Student: How does an antibody grip a surface where acidic side chains crowd around greasy ones? That is the problem on ZapC, a cell division protein from Idiomarina loihiensis.

The target is: MESESHWLWLFNTESGKLSVKLSDTDVFDTPYKPSQLVNIHFNEQMMDIEDATTFQIVSETLEAYPADKMPCAPQNAALNATAWCRFGRPQMPQSWHFQKSDISEWPLERRLCELNSGFDQGLFLILDTDDEFATCLLLSEGMQLSAIKSLRQYHVIKVTLNRLLPATVDLALSAQSNWGQQLA

The starting Fv is: VH: QVQLVQSGAEVKKPGASVKLSCKASGYTFTEYYINWVRQAPGKGLEWIARIYPGSGSTYYNEKFKGRATLTADKSTSTAYMQLSSLRSEDTAVYFCARDRPAYWLKGYFDYWGQGTTVTVSS VL: DIVMTQSPSSLSASVGDRVTITCKASQGISSYVAWYQQKPGKAPKALIYSASTLQSGVPDRFTGSGSGTDFTLTISSLQPEDFADYFCQQHNSYPLTFGGGTKVEIK

Structure prediction before any mutation:
């Protein structure tokens, strides 16, 4: 994709902003603070092929969903996901904010999930899983975690797998597909 | 410099077991999955299972569950696959292959071992 | 299980020819497709991942394209070292599955 071949990571040491320069006139700011990031000792840095691949595949994954079912532009989510995959500081689990589910393992093909705080239920993009934990990026515009704490869009949280819920958009698409196959 | 070196050829009778090894070098062994894939003579490739050496966590193709057992020795950077109750249709070349660490690339094999031929005949 | 249907099963071509190999997934897999080259008696060698990204060290005469269910590997100008078997593989979901292969032979 032409755009990824000359995109640049920018880090402004005065503002603490990590950004992507998309063109001479177009800069995308990530919401991450320097305390959330690693390897940010640069002013300008070329995106590499792995960054471009992450952007491409996350964009295509999210674009497969109907636009009216997604709380964000797929490209914005993909830029933030790429930034976190490259520069995000490893997270400590924060599972106590979320209600438990019956899940003990998570299928590779399920790239979206939902988490329920008891106050709110948000849609997340999964950035990574292992046998115990999932690292999740919030796609919803915001999510109340407690009476006094909220998670903001594109921010990342790590939870044990038994907090993950199937995304409503995946359940709806699966049901729709099954009906279509039966009628054809 | 990434290299996966596999154990030598094996000849077995039906009902026996075989244990194959895959020694990794040139990267941090505990940070990548090791997968096992086989290829019967003149046939395509078939995925068997994978192991994460860092935790010992395994995941098996249902077709091989109960017969295949994956282990890893972190001190020698060596992954193992044991296949039991061998049948003539298990005759194949068995490969180990490395899975890249990026989440979006899980299941993509960037480096492969040279393969180990297992022959099962009476 | 996701079935990867690869075609053709074999083809004959001359050095310099443009070669196209296709792979169809039994369900949508986004861009989670890899392509491998395998020479007789050798392990597969990675060519392409994420449908279109070249593995390091692979010549740019290899291109991958597609998304969803239909994928293509193209060799723009076939070289003597390109006569081999080629396999697609999906890495969308477990179990990981491969196409049946395409043998590219010299005419």
């Amino acid at each position: 994709m032409e755009s990824e071949s000359h995109w640049l990571w920018l880090f402004n040491t005065e503002s603490g902003k990590l950004s992507v320069k998309l063109s001479d006139t177009d800069v995308f700011d990530t919401p991450y603070k320097p305390s959330q990031l690693v390897n940010i000792h640069f002013n300008e840095q070329m995106m590499d092929i792995e960054d471009a691949t992450t952007f491409q595949i996350v964009s295509e994954t999210l674009e497969a969903y109907p636009a009216d079912k997604m709380p964000c532009a797929p490209q914005n989510a993909a830029l933030n996901a790429t930034a976190w995959c490259r520069f995000g500081r490893p997270q400590m689990p924060q599972s106590w904010h979320f209600q438990k589910s019956d899940i003990s393992e998570w299928p590779l093909e399920r790239r979206l999930c939902e988490l329920n705080s008891g106050f709110d239920q948000g849609l997340f993009l999964i950035l990574d899983t292992d046998d115990e934990f999932a690292t999740c990026l919030l796609l919803s515009e915001g999510m109340q975690l407690s009476a006094i704490k909220s998670l903001r869009q594109y921010h990342v949280i790590k939870v044990t797998l038994n907090r993950l819920l199937p995304a409503t958009v995946d359940l709806a698409l699966s049901a729709q597909s099954n009906w279509g196959q039966q009628l054809a | 410099q990434v290299q996966l070196v596999q154990s030598g050829a094996e000849v077995k009778k039906p009902g026996a077991s075989v244990k194959l090894s895959c020694k990794a070098s040139g990267y941090t062994f505990t940070e990548y999955y090791i997968n096992w894939v086989r290829q019967a003579p003149g046939k395509g490739l078939e995925w068997i299972a994978r192991i994460y050496p860092g935790s010992g966590s395994t995941y098996y193709n249902e077709k091989f569950k109960g017969r295949a057992t994956l282990t890893a020795d972190k001190s020698t950077s060596t992954a193992y696959m044991q296949l039991s109750s061998l049948r003539s249709e298990d005759t194949a070349v068995y490969f180990c292959a490395r899975d890249r660490p990026a989440y979006w690339l899980k299941g993509y094999f960037d480096y492969w071992g040279q393969g180990t031929t297992v022959t099962v005949s009476s | 299980d996701i079935v990867m249907t690869q075609s053709p099963s074999s083809l004959s071509a001359s050095v310099g020819d443009r070669v196209t190999i296709t792979c169809k997934a039994s369900q949508g897999i986004s861009s989670y497709v890899a392509w491998y080259q395998q020479k007789p008696g050798k392990a597969p060698k990675a060519l392409i991942y994420s449908a279109s990204t070249l593995q390091s060290g692979v010549p740019d005469r290899f291109t991958g394209s597609g998304s969803g269910t239909d994928f293509t590997l193209t060799i723009s100008s076939l070289q003597p070292e390109d006569f081999a078997d080629y396999f697609c593989q999906q890495h969308n979901s477990y179990p990981l599955t491969f196409g049946g292969g395409t043998k590219v032979e010299i005419k």

Tutor: Every structure and binding outcome here is computed, and none is measured. Numbering runs sequentially along each chain. Binder residues are marked VH or VL, and unmarked ones are ZapC's.

Student: VH R100 forms a salt bridge with E50, which VH L105 grazes. Would a variant with VH R100→T and VH L105→F beat the start?

Tutor: Probably not; it is predicted to fall far short. No reliable pose emerges, so contacts cannot explain why. The start remains the incumbent.

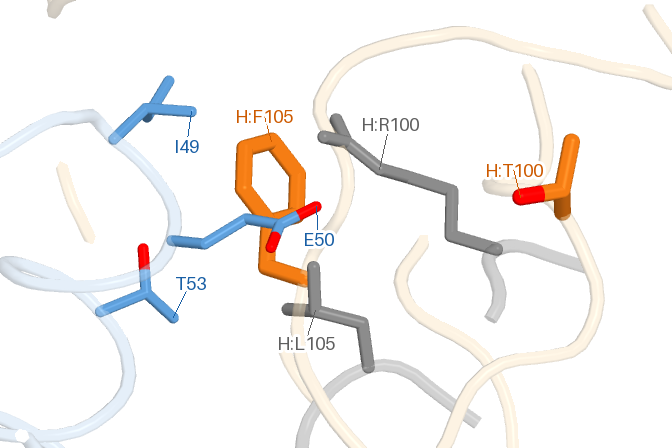
VH L105→F and VH R100→T near I49, E50 and T53, with old side chains gray, new ones orange and target residues blue. The close-ups each come from a single predicted structure, whose polar contacts are dashed; some don't hold up in repeat predictions, and the text doesn't count them.

Student: What does VH R100→T do when paired with VH A102→G, where the alanine has no stable contact?

Tutor: It strengthens predicted binding, giving a new incumbent. Neither new residue holds the target, but VH Y103 gains L108 and VH W104 gains T61, while some hydrogen bonds elsewhere go. Glycine may let the loop settle differently. Evidently, losing that arginine can be tolerated.

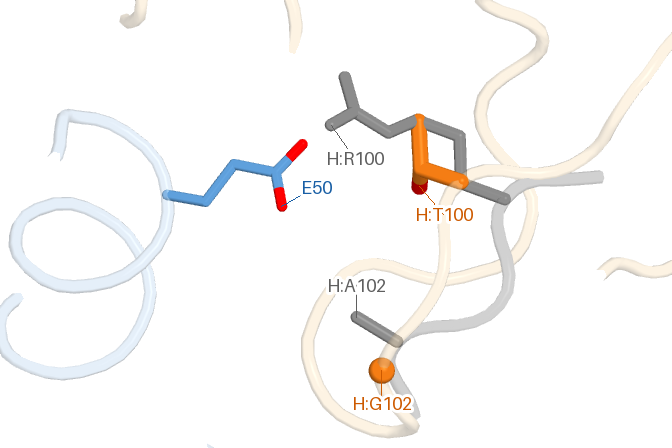
VH R100→T and VH A102→G, shown with E50.

Student: VH Y52→N, VH S55→R and VH G102→K all replace residues now lacking a steady partner. Tighter or looser?

Tutor: Tighter, by prediction, and all are kept. VH R55 forms salt bridges with D130 and E132 and rests against F133, VH N52 hydrogen-bonds to D130's backbone, and VH K102 pairs with E50. Complementing both acidic patches probably helps, though no substitution earns the credit alone.

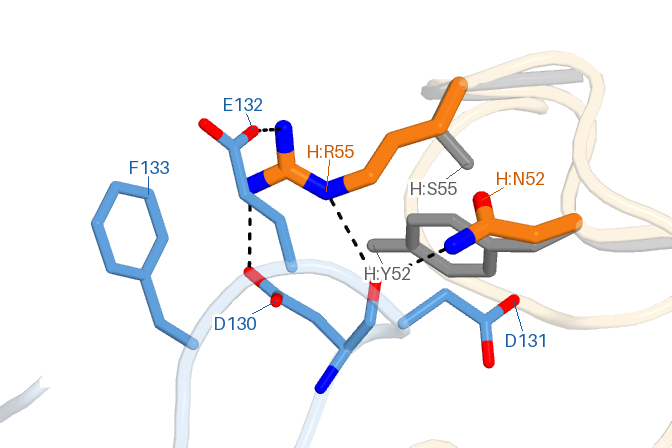
VH S55→R and VH Y52→N beside D130 through F133, with the old binder overlaid on the new pose.

Student: Take VH R55→D, at that salt-bridging position, with VH Y59→H, VL S30→T and VL N92→D. The tyrosine skims E105, the serine skims E60 and T61, and the asparagine hydrogen-bonds to E109 and R111. Would this beat the incumbent?

Tutor: Probably not; modelled binding is far worse, with no trustworthy pose, so the incumbent stays. New carboxylates plausibly repel this acidic surface, but the substitutions' effects cannot be separated.

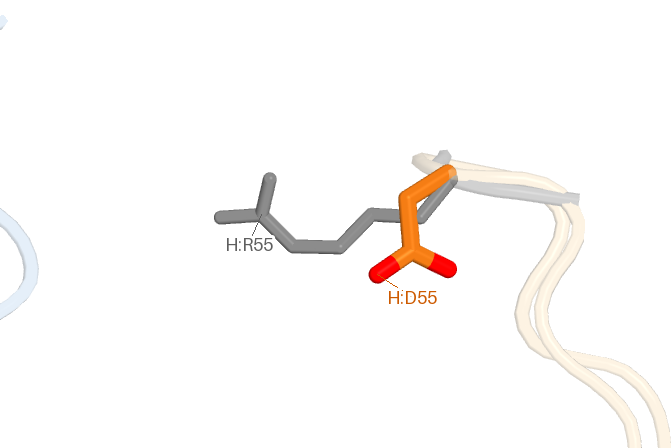
VH R55→D, with the old binder overlaid on the new pose and no target residue near enough to draw.

Student: What about VH K65→Q, VH K106→R, VH Y108→W and VL L96→Y? VH K106 brushes L108, D128 and T129, VL L96 brushes L108, and the others have no lasting contact.

Tutor: Together they strengthen computed binding and carry forward. VH R106 pairs with D128 and hydrogen-bonds to T129's backbone, while VL Y96 lies against L108. VH W108 only grazes E50, and VH Q65 stays uninvolved. Arginine's broad hydrogen-bonding group and tyrosine's larger surface may outweigh some lost VL contacts.

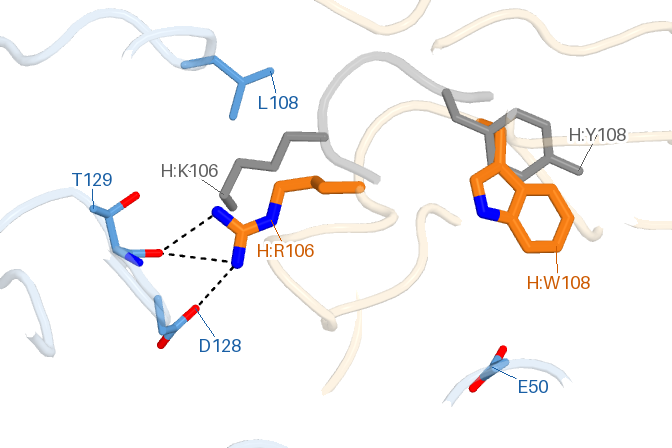
VH K106→R and VH Y108→W among E50, L108, D128 and T129.

Student: VH N52 now just skims D130 and D131, while VH K102 bridges to E50 and D51. Tighter or looser after VH N52→F and VH K102→R?

Tutor: Neither, really, in the prediction, so the incumbent stands. Phenylalanine finds no partner. Arginine keeps both bridges and adds hydrogen bonds to T54 and E50's backbone. Perhaps lysine already supplies what matters, the charge.

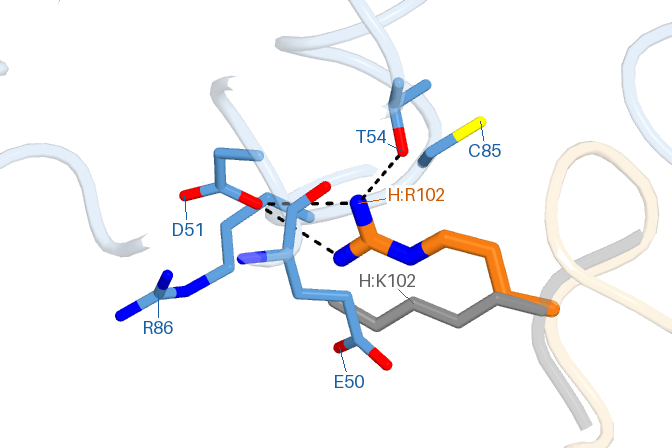
VH K102→R with E50, D51, T54, C85 and R86.

Student: Would VH K102→R win alongside VH S57→Y and VL Q55→Y? The serine hydrogen-bonds to D131, and the glutamine has no regular contact.

Tutor: Probably not; a tie is expected, and nothing is kept. VH Y57 lies against D131 and hydrogen-bonds to E132, while VL Y55 stays unengaged. The arginine retains its bridges but approaches R86, whose like charge may offset any gain.

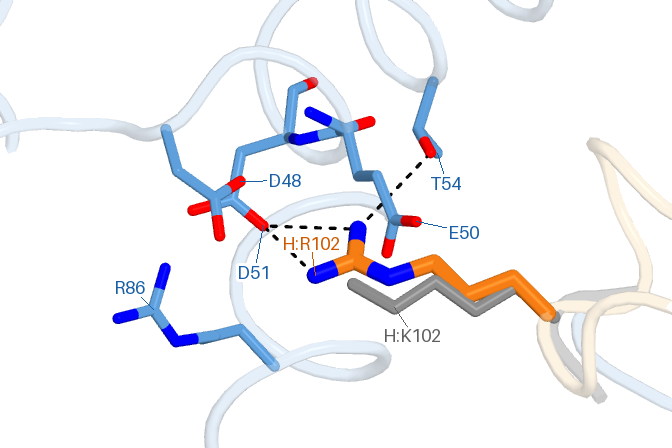
VH K102→R amid D48, E50, D51, T54 and R86.

Student: What does VH S57→Y do alone, replacing that partner of D131?

Tutor: Nothing notable; predicted binding holds steady and serine stays. Tyrosine again bonds to E132 instead of D131, plausibly an even trade.

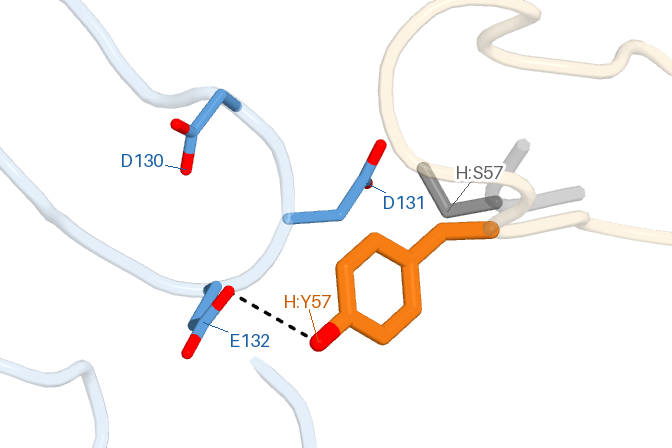
VH S57→Y beside D130, D131 and E132.

Student: Back to the light touch on D130 and D131, and the bridges to E50 and D51. Tighter or looser with VH N52→Q and VH K102→R?

Tutor: Neither, as modelled, so the incumbent holds. Glutamine makes no steady contact, and arginine, again near R86, seems merely to repeat lysine's job.

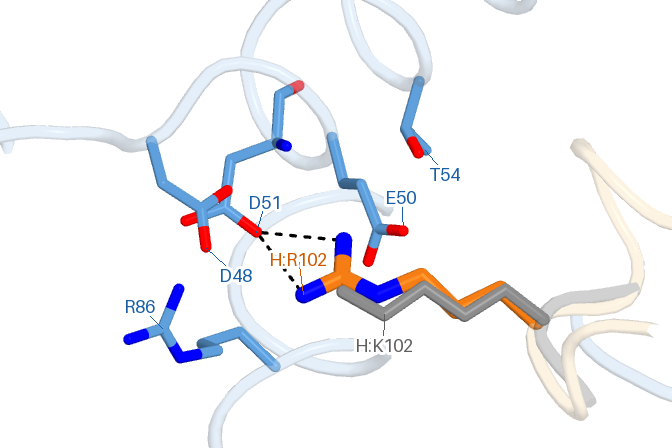
VH K102→R near D48, E50, D51, T54 and R86.

Student: Suppose those same residues change by VH N52→K and VH K102→R, with VL Q55→Y at the unengaged position. Would that beat the incumbent?

Tutor: Most likely, though the predicted gain is slight. It becomes the incumbent. Arginine keeps both bridges, neither other newcomer makes steady contact, and VH R55 loses some packing, so contacts don't explain it. Extra positive charge near the acidic loop might act at a distance.

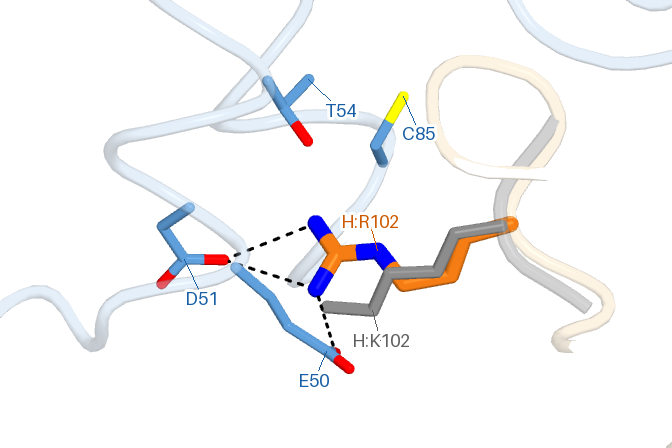
VH K102→R with E50, D51, T54 and C85.

Student: What do VH S57→Y, VL K24→Q and the reversal VL Y55→Q do? Of the old residues, only the serine touches ZapC, at D131.

Tutor: Computed binding holds steady, and none is adopted. The tyrosine reaches E132 as before, and both glutamines lack partners, which may be why little changes.

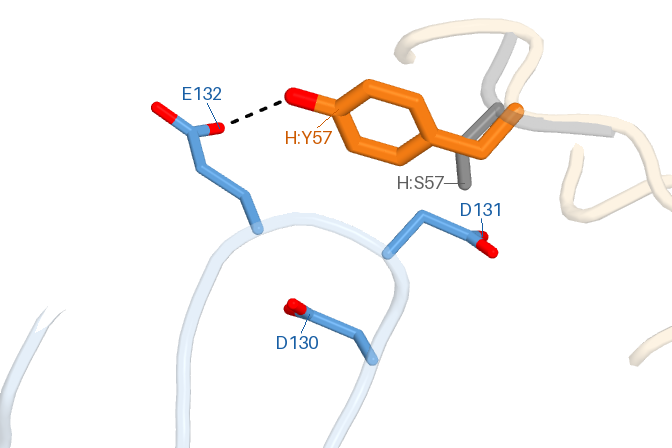
VH S57→Y next to D130, D131 and E132.

Student: VH R55 now bridges only to E132. Tighter or looser after VH R55→N?

Tutor: Neither is predicted, so arginine stays. Asparagine hydrogen-bonds to D130's backbone, perhaps compensating for the bridge. Positive charge here looks dispensable in this background.

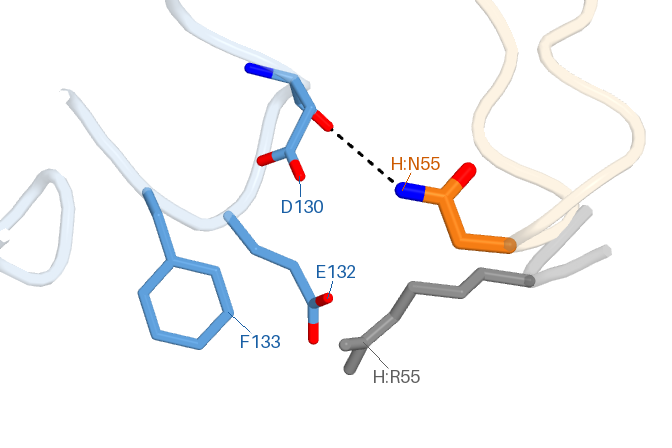
VH R55→N with D130, E132 and F133.

Student: VL S93 rests against E109. If built, would VL S93→R outdo the incumbent?

Tutor: Probably not; they are expected to be even, and serine remains. Arginine also rests against E109 but forms no salt bridge. Nearby opposite charges apparently guarantee nothing.

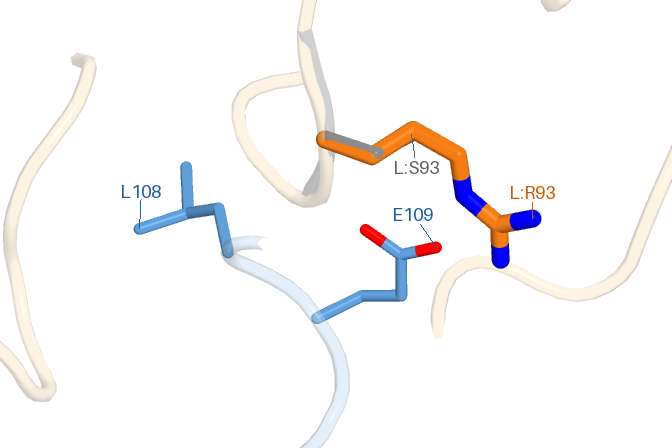
VL S93→R beside L108 and E109.

Student: And what does VH S57→Y, at the D131 contact, do with VH G54→S and VL K24→Q, both at positions without partners?

Tutor: Nothing notable to modelled binding, so the incumbent remains. Only the tyrosine engages, making the same seemingly neutral exchange of hydrogen bonds.

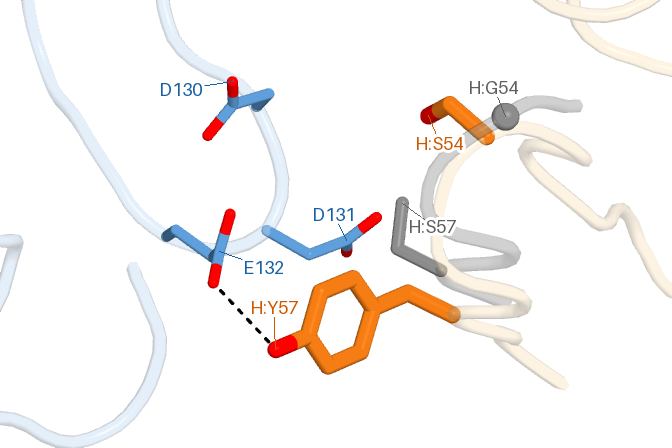
VH S57→Y and VH G54→S near D130, D131 and E132.

Student: Which design comes out best overall?

Tutor: The one carrying VH Y52→K, VH S55→R, VH K65→Q, VH R100→T, VH A102→R, VH K106→R, VH Y108→W, VL Q55→Y and VL L96→Y. It is predicted to bind far better than the start, with a confidently modelled interface.

Its sequence is: VH: QVQLVQSGAEVKKPGASVKLSCKASGYTFTEYYINWVRQAPGKGLEWIARIKPGRGSTYYNEKFQGRATLTADKSTSTAYMQLSSLRSEDTAVYFCARDTPRYWLRGWFDYWGQGTTVTVSS VL: DIVMTQSPSSLSASVGDRVTITCKASQGISSYVAWYQQKPGKAPKALIYSASTLYSGVPDRFTGSGSGTDFTLTISSLQPEDFADYFCQQHNSYPYTFGGGTKVEIK

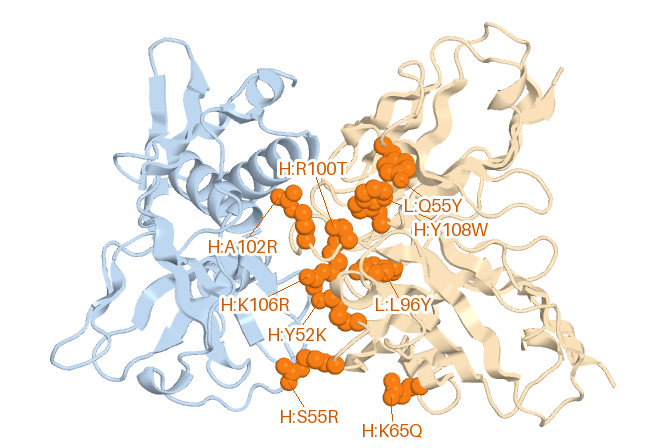
The whole final complex, with ZapC pale blue, the binder pale orange and side chains that differ from the start as orange spheres.

Student: So what does this target want?

Tutor: The predictions favor an aromatic center with a positive rim. VH Y103 and VH W104 cover I57, V58, R111 and the strand from L125 to T129, with VL Y32 alongside, though no variant tests replacing them. VL Y94 and VL Y96 press against L108.

Around them, the favored designs have lysine or arginine at VH 102 for E50 and D51, arginine at VH 106 for D128, and arginine or asparagine at VH 55 for the acidic loop, where VH R50 pairs with D131. Serine suffices at VH 57 and VL 93, where larger side chains bring no predicted gain. The predictions caution against aspartate at VH 55 or VL 92 and phenylalanine at VH 105, although each appears only alongside other substitutions.